User: The target is a J domain-containing protein from Devosiaceae.

Target sequence: MTVFDPYKVLEVSKAARPADIKQAYRRKVQLAHPDRGGDPEHFVVVVRAFGLLSDPDSRRLFDETGIIDDEAVTSYRREVAAILADMFDAAVETAIATRLKLENVDFIAQMSAAVQTGLADARLSMARTDTEIGALQTLRARIRRTDEDRNIFAERLDAQVAAKAEQHRTIKRRVAMLETALAELGNYESEIELIAALEAEG

Starting minibinder: DSIEELIEKNKEILRKARGEDKEIEAYRFPEEKALVFVFEVEGNKVAVVVALDDDGDIKFARYIILPPGMAKNVTEESLKELF

Computed backbone of the complex, before any changes:
């Protein structure tokens, strides 16, 4: 399917700032508005482009994966929130089990560290998968049939490349989700009491 | 006093507070102006992150339970994720 490109719709660069996107939207929507004789189909497209790019989560998801479905963005946000909620619950449970005073624990930093570790692992996996695809494609180019019949080994390599491309897409979505989770954690601050243990628990 | 004295003082405080004779590893982060002490309790590795001011005095300290991936191989590089 030809990918709807919101950057081209609003005539802004992929590096555009939120303010630039908003300004471009205002210009485009005025020209396309049905009340001013504009094309209703173009108006809808302009509105959708702005909706996608003005939301940091949907923009990030699109930039990483090309997903533009509004329901997919909502599901994506719900999934990220669920991951963070599960991490938080587990972190609190562990802190209680280790008998740490909860007010002395930096849960935001703890979850951020966990997400950063997951991101590093996912990015390494993505790079490894890219390398494997390249190696398979190089090998495919070196195994040729001397007649016009079916090249069974090229077919097997094409299947392997397709499987790794699917794996790559999954990992890329996971990277986007973890980046979103990390950004969401950045919206929180934790008021942490000084450890009275360094002054005695008195 | 020297950074080594501060490290030993904080190790002793942590041993007393936990009521256990456990090995405590200390890590120095001069650029982040921090010390990190790592110990194990109930099968979890816990970091005490101590923030220092410009004079080298303690600003505050906090607990962070190390995620399993980090706890497997605690290094200075991995501990930088706590800042």
């Amino acid at each position: 399917m030809t990918v709807f490109d919101p950057y081209k719709v609003l005539e802004v660069s992929k590096a555009a700032r939120p303010a630039d996107i908003k300004q471009a939207y205002r210009r485009k929507v005025q020209l396309a508005h049905p009340d001013r004789g504009g094309d209703p189909e173009h108006f809808v497209v302009v509105v959708r482009a702005f909706g996608l790019l003005s939301d940091p989560d949907s923009r990030r998801l699109f930039d990483e994966t090309g997903i533009i479905d509004d329901e997919a963005v909502t599901s994506y946000r719900r999934e990220v929130a669920a991951i963070l909620a599960d991490m938080f619950d587990a972190a609190v449970e562990t802190a209680i089990a280790t008998r740490l005073k909860l007010e002395n624990v930096d849960f935001i930093a703890q979850m951020s560290a966990a997400v950063q570790t997951g991101l590093a692992d996912a990015r390494l996996s993505m790079a490894r998968t890219d390398t494997e695809i390249g190696a398979l494609q190089t090998l495919r180019a070196r195994i040729r049939r001397t007649d016009e019949d079916r090249n069974i080994f090229a077919e097997r390599l094409d299947a392997q490349v397709a499987a790794k491309a699917e794996q790559h897409r999954t990992i890329k979505r996971r990277v986007a989700m973890l980046e979103t989770a990390l950004a969401e954690l950045g919206n929180y601050e934790s008021e942490i009491e000084l450890i009275a243990a360094l002054e005695a628990e008195g | 006093d020297s950074i080594e004295e501060l490290i030993e003082k904080n190790k002793e405080i942590l041993r007393k507070a936990r009521g256990e004779d456990k090995e405590i590893e200390a890590y120095r982060f001069p650029e982040e102006k921090a010390l990190v002490f790592v110990f194990e309790v109930e099968g979890n590795k816990v970091a005490v992150v101590v923030a220092l001011d410009d004079d080298g005095d303690i600003k505050f300290a906090r607990y962070i339970i190390l995620p399993p991936g980090m706890a497997k191989n605690v290094t200075e590089e991995s501990l930088k994720e706590l800042f």

Expert: All structures and binding effects here are computed, not measured, and may be mistaken.

User: What does Y63F do to the binder?

Expert: It ranks worse than the starting design, which stays the reference. Binder Tyr63, on strand 4, lies against target Leu100, Asn104, Val105 and Ile195 and pairs its backbone with Asn104 and Asp106. The variant has no reliable placement, so the contacts cannot explain why losing the hydroxyl hurts.

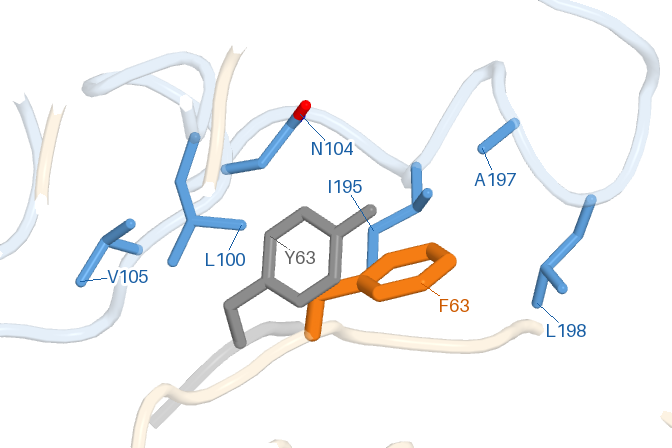
Y63F overlaid on the reference near target Leu100 and Ile195, with the old side chain gray, the new orange and target residues blue. In every panel, a dashed line is a polar contact in that particular model; only those that persist from model to model count as bonds in the text.

User: What about V41Q with V50D?

Expert: That design ranks far worse, and its binding mode is uncertain. In the reference, binder Val41 rests against target Thr98, while binder Val50 grazes target Leu198. A charge at 50 may be poorly tolerated in nonpolar surroundings.

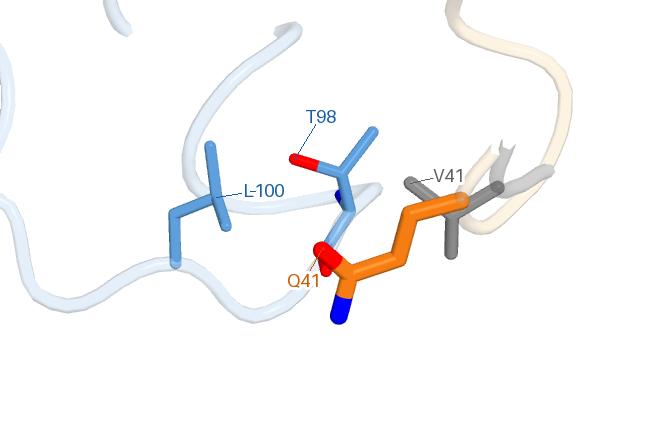
V41Q overlaid on the reference beside target Thr98 and Leu100.

User: And A61F with R62Q?

Expert: They are predicted to weaken binding greatly. Binder Ala61 fits against target Ile195 and Leu198, and binder Arg62 forms a salt bridge with target Asp106. No dependable complex emerges, but crowding by phenylalanine and loss of the positive charge are both plausible causes.

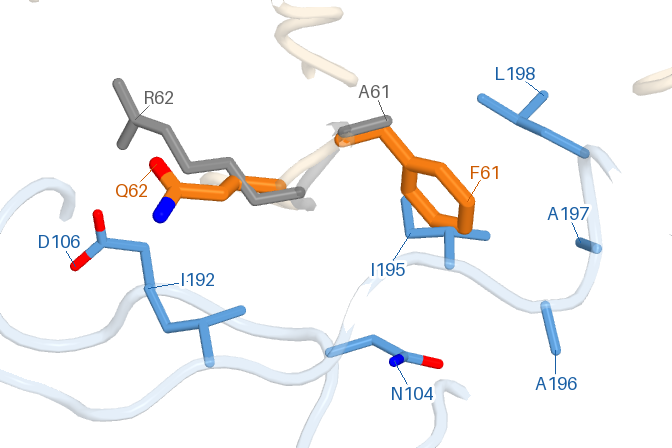
A61F and R62Q overlaid on the reference near target Asp106, Ile195 and Leu198.

User: How do A17I and M70A fare?

Expert: The pair ranks lower. Binder Ala17 has no lasting target contact, and Met70 only brushes target Ala113 and Thr117. These contacts explain little, and the variant's placement is unresolved.

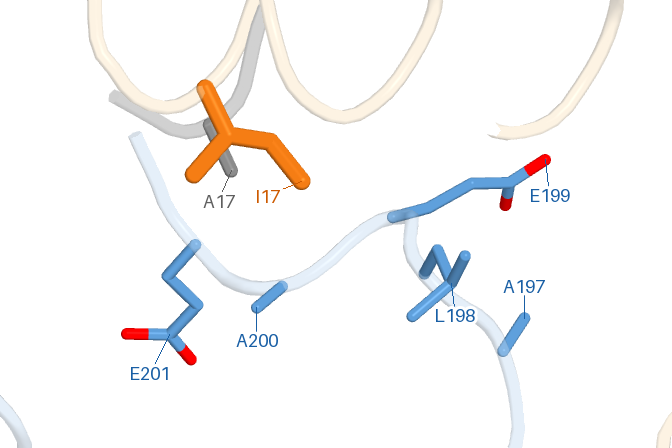
A17I beside target Ala197 through Glu201.

User: What happens with V50H and K59V?

Expert: This is expected to be a much weaker binder, with no clear docking position. Neither original residue contributes much direct contact. Both designs replacing binder Val50 fare badly, hinting that it supports the fold, though neither isolates it.

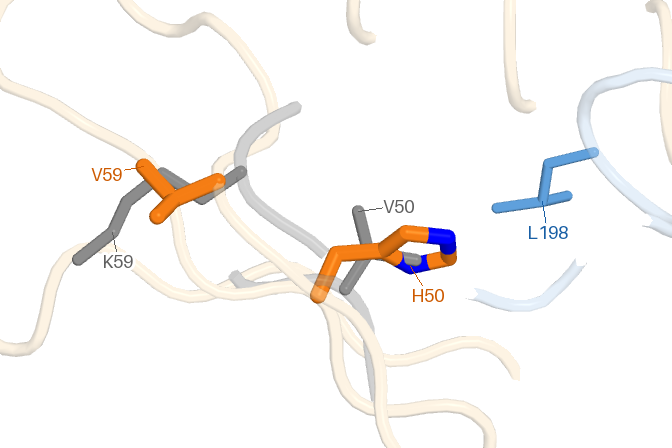
V50H and K59V overlaid on the reference near target Leu198.

User: What about V41Q alone?

Expert: It ranks better and becomes the reference. Binder Gln41 keeps valine's contact with target Thr98 and adds a hydrogen bond to its backbone, which valine's side chain cannot make. Binder Asn44 also gains a hydrogen bond to Thr98, binder Ile65 reaches that same residue, and binder Glu42 meets target Arg99. This network probably explains the gain, and the result implicates V50D in the earlier pair.

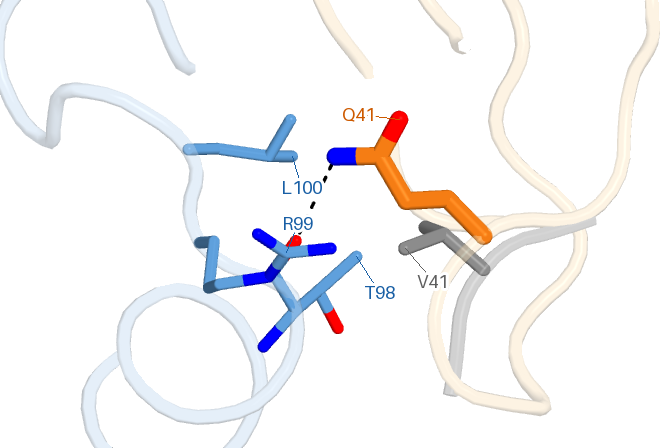
V41Q with target Thr98, Arg99 and Leu100.

User: How do N10M and L82Y compare with that?

Expert: They rank far lower. Binder Asn10 contacts target Leu198, while binder Leu82 skims target Ala109 and Ala113. Either larger side chain might fit poorly, but there is no trustworthy structure to tell.

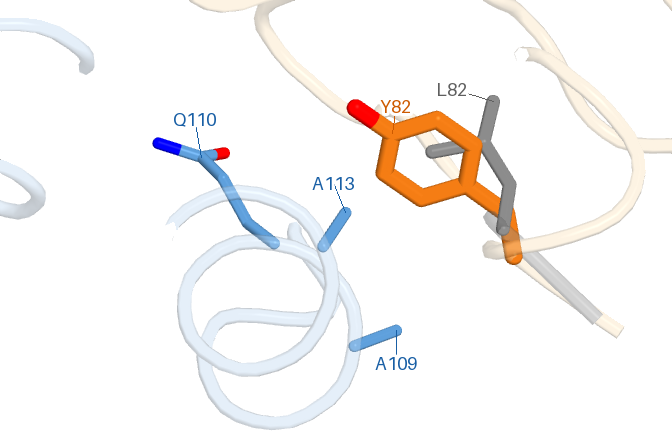
L82Y near target Ala109, Gln110 and Ala113.

User: And E42D with Y63F?

Expert: The ranking is essentially unchanged, so the reference stays. Binder Asp42 preserves the salt bridge to target Arg99, and binder Phe63 keeps tyrosine's contacts, although binder Ala61 loses a backbone hydrogen bond to target Ile195. The hydroxyl seems dispensable in this setting, unlike in the starting design.

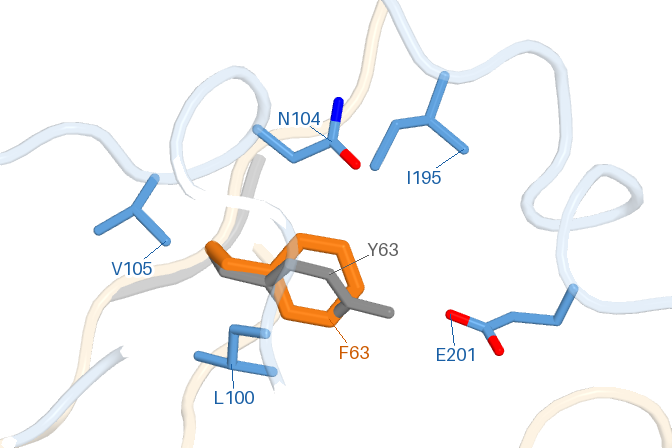
Y63F among target Leu100, Asn104, Val105 and Ile195.

User: What about E42N with Y63V?

Expert: These are predicted to weaken binding. Neutral binder Asn42 trades the salt bridge for a hydrogen bond to target Ala97's backbone. Binder Val63 keeps the backbone pairing but no longer reaches target Ile195. The lost charge, the lost ring or both could be responsible.

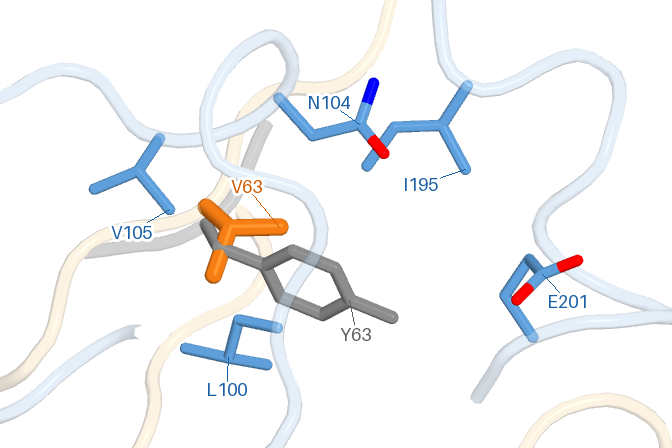
Y63V among target Leu100, Asn104, Val105 and Ile195.

User: What do N10L and I65T do?

Expert: The design ranks far worse and cannot be placed reliably. Binder Ile65 nestles among target Thr94, Ala95, Thr98 and Leu100, with its backbone hydrogen-bonded to Gln110. Smaller, polar threonine may suit this largely nonpolar patch poorly, though replacing binder Asn10 beside target Leu198 could also matter.

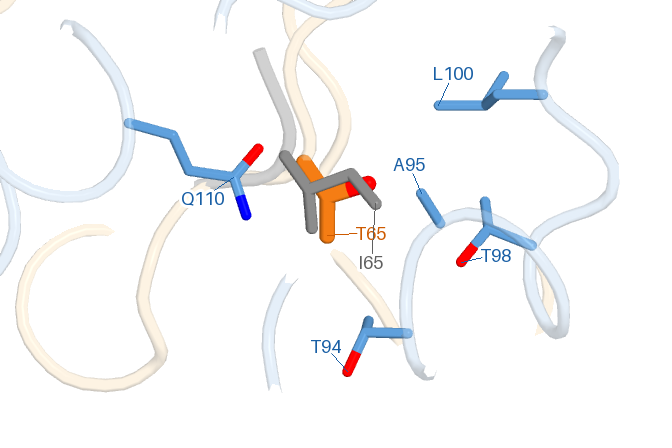
I65T overlaid on the reference near target Thr94, Ala95 and Leu100.

User: And L14F with I64Q?

Expert: A weaker binder is expected. Binder Phe14 still meets target Leu198, but its neighbor Ile13 loses that contact. Binder Gln64 retains target Ala109 and Gln110 while losing Asp106, and binder Ala61's backbone bond disappears. Either substitution might loosen the fit.

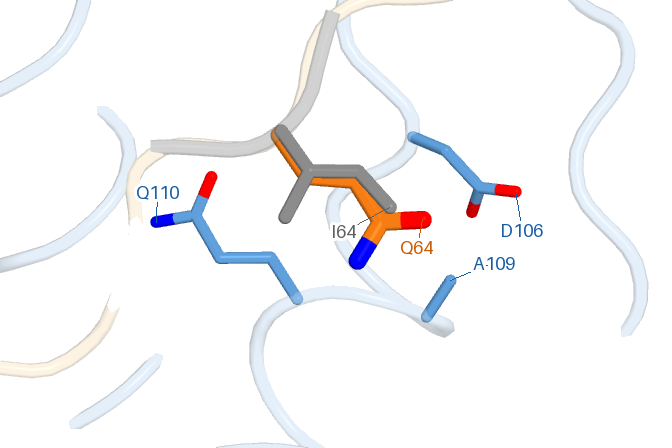
I64Q with target Asp106, Ala109 and Gln110.

User: How does N10L fare with I65D?

Expert: It ranks far lower, without a well-defined complex. Burying aspartate against target Ala95 and Leu100 would probably be costly. However, this design shares N10L with the threonine variant, so binder position 65 cannot take sole blame.

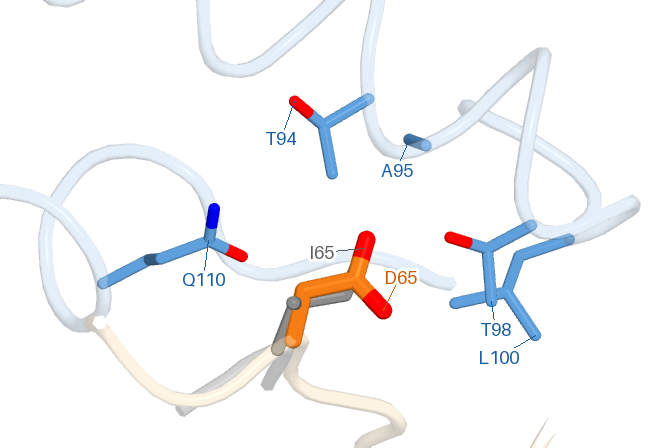
I65D overlaid on the reference near target Ala95, Thr98 and Leu100.

User: What about I13G with R18Q?

Expert: Together they are predicted to strengthen binding, and both enter the reference. On helix 1, binder Ile13 leaned against target Leu198 and Glu199, whereas Gly13 only grazes Ala197 and Leu198. Binder Arg18 had no stable contact in the previous reference, and Gln18 lightly meets target Arg99 and Leu100. Removing a positive charge near Arg99 might help, but the contacts do not clearly explain the gain.

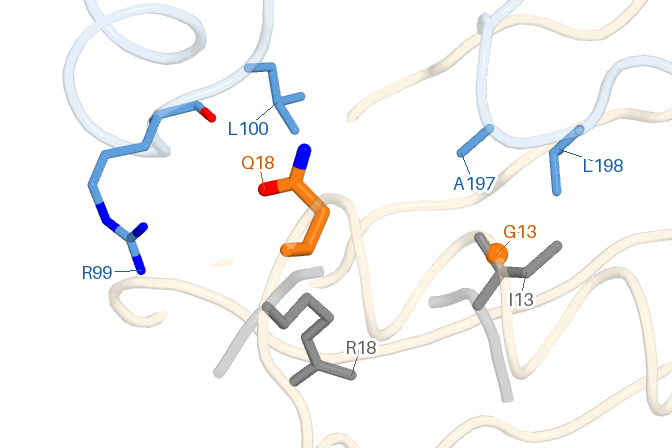
I13G and R18Q near target Arg99, Leu100, Ala197 and Leu198, with the old binder overlaid on the new pose.

User: What does D57S do?

Expert: It ranks far worse, leaving the binding mode uncertain. Binder Asp57 only brushes target Gly202, which hardly accounts for the drop. Aspartate often stabilizes turns, so it may shape its own loop.

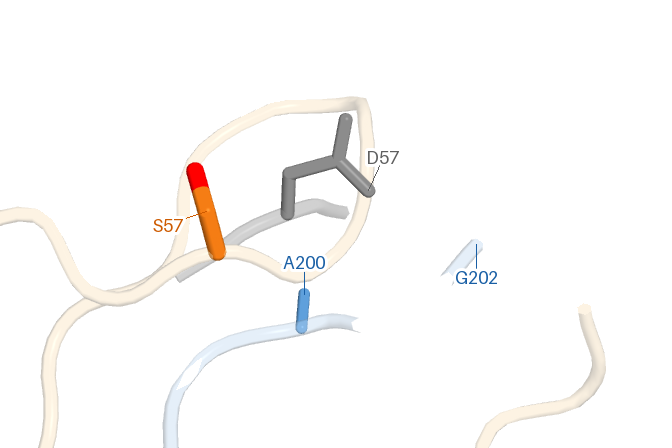
D57S overlaid on the reference near target Ala200 and Gly202.

User: And I65L with E81L?

Expert: They rank about level with the reference and are not kept. Binder Leu65 occupies isoleucine's patch and retains the backbone bond to target Gln110. Binder Leu81 sits against target Ala113 and Gln116, which glutamate scarcely reached, yet the pair brings no clear benefit.

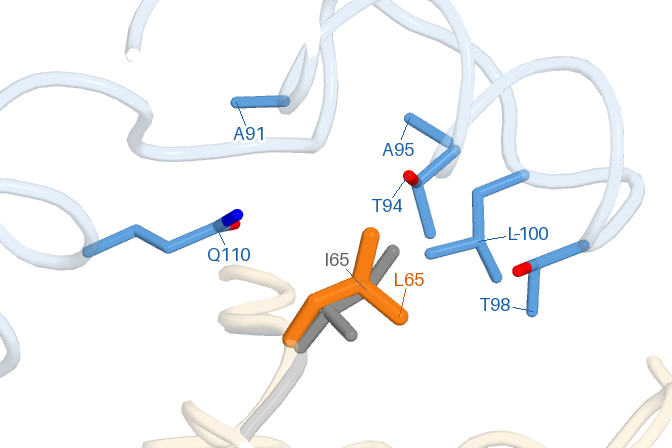
I65L among target Thr94, Ala95, Leu100 and Gln110.

User: What about F60S with E81L?

Expert: This design ranks higher and becomes the reference. Binder Ser60, like the phenylalanine it replaces, has only marginal contact with target Leu194, while binder Leu81 settles against target Gln116. Target Ile195 gains a contact with binder Val48 and regains its backbone bond with binder Ala61, and binder Ile64 reaches target Ala109. The strands may sit better, but neither substitution is tested alone.

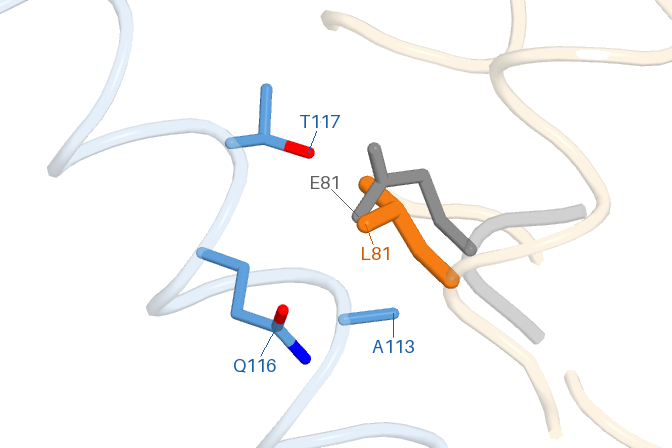
E81L beside target Ala113, Gln116 and Thr117.

User: How does Y63P fare?

Expert: It is predicted to weaken binding sharply. Binder Pro63 keeps the backbone bond with target Asp106 but loses the one with Asn104, consistent with proline lacking an amide hydrogen. Contacts with target Leu100 and Val105 vanish too, as do binder Ala61's backbone bond and binder Glu20's salt bridge to target Arg99.

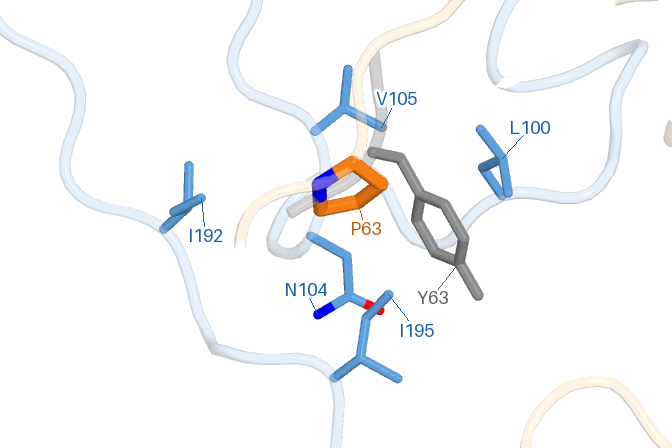
Y63P among target Leu100, Asn104, Val105 and Ile195.

User: Which design ranks highest overall?

Expert: The one carrying I13G, R18Q, V41Q, F60S and E81L, which ranks far better than the start and has a confidently predicted interface.

Its sequence: DSIEELIEKNKEGLRKAQGEDKEIEAYRFPEEKALVFVFEQEGNKVAVVVALDDDGDIKSARYIILPPGMAKNVTEESLKLLF

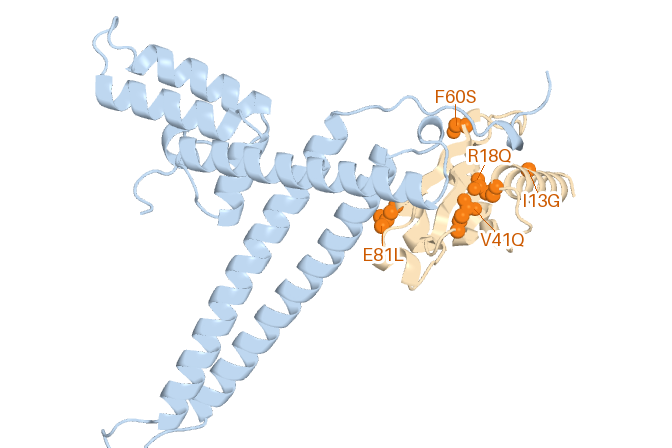
The final complex, with the target pale blue, the binder pale orange and side chains differing from the start as orange spheres.

User: What does this target want from a binder?

Expert: The predictions favor a binder strand whose backbone pairs with target Ile195, Asn104 and Asp106 through positions 61 and 63. Along it, they favor small Ala61, positive Arg62 facing target Asp106, an aromatic ring at 63, preferably tyrosine, and aliphatic side chains at 64 and 65. Much of that evidence comes from paired substitutions.

Beside this strand, the favored binder hydrogen-bonds to target Thr98 through Gln41 and Asn44, and offers target Arg99 acidic residues at 20 and 42. Binder Asn10, Leu14 and Ile58 cover target Leu198. Binder Gly13 with Gln18, and Ser60 with Leu81, are favored as pairs.

The predictions argue against proline at binder position 63, serine at 57 and aspartate at 50. More tentatively, they disfavor bulk at 61, polar residues at 65 and replacing Asn10.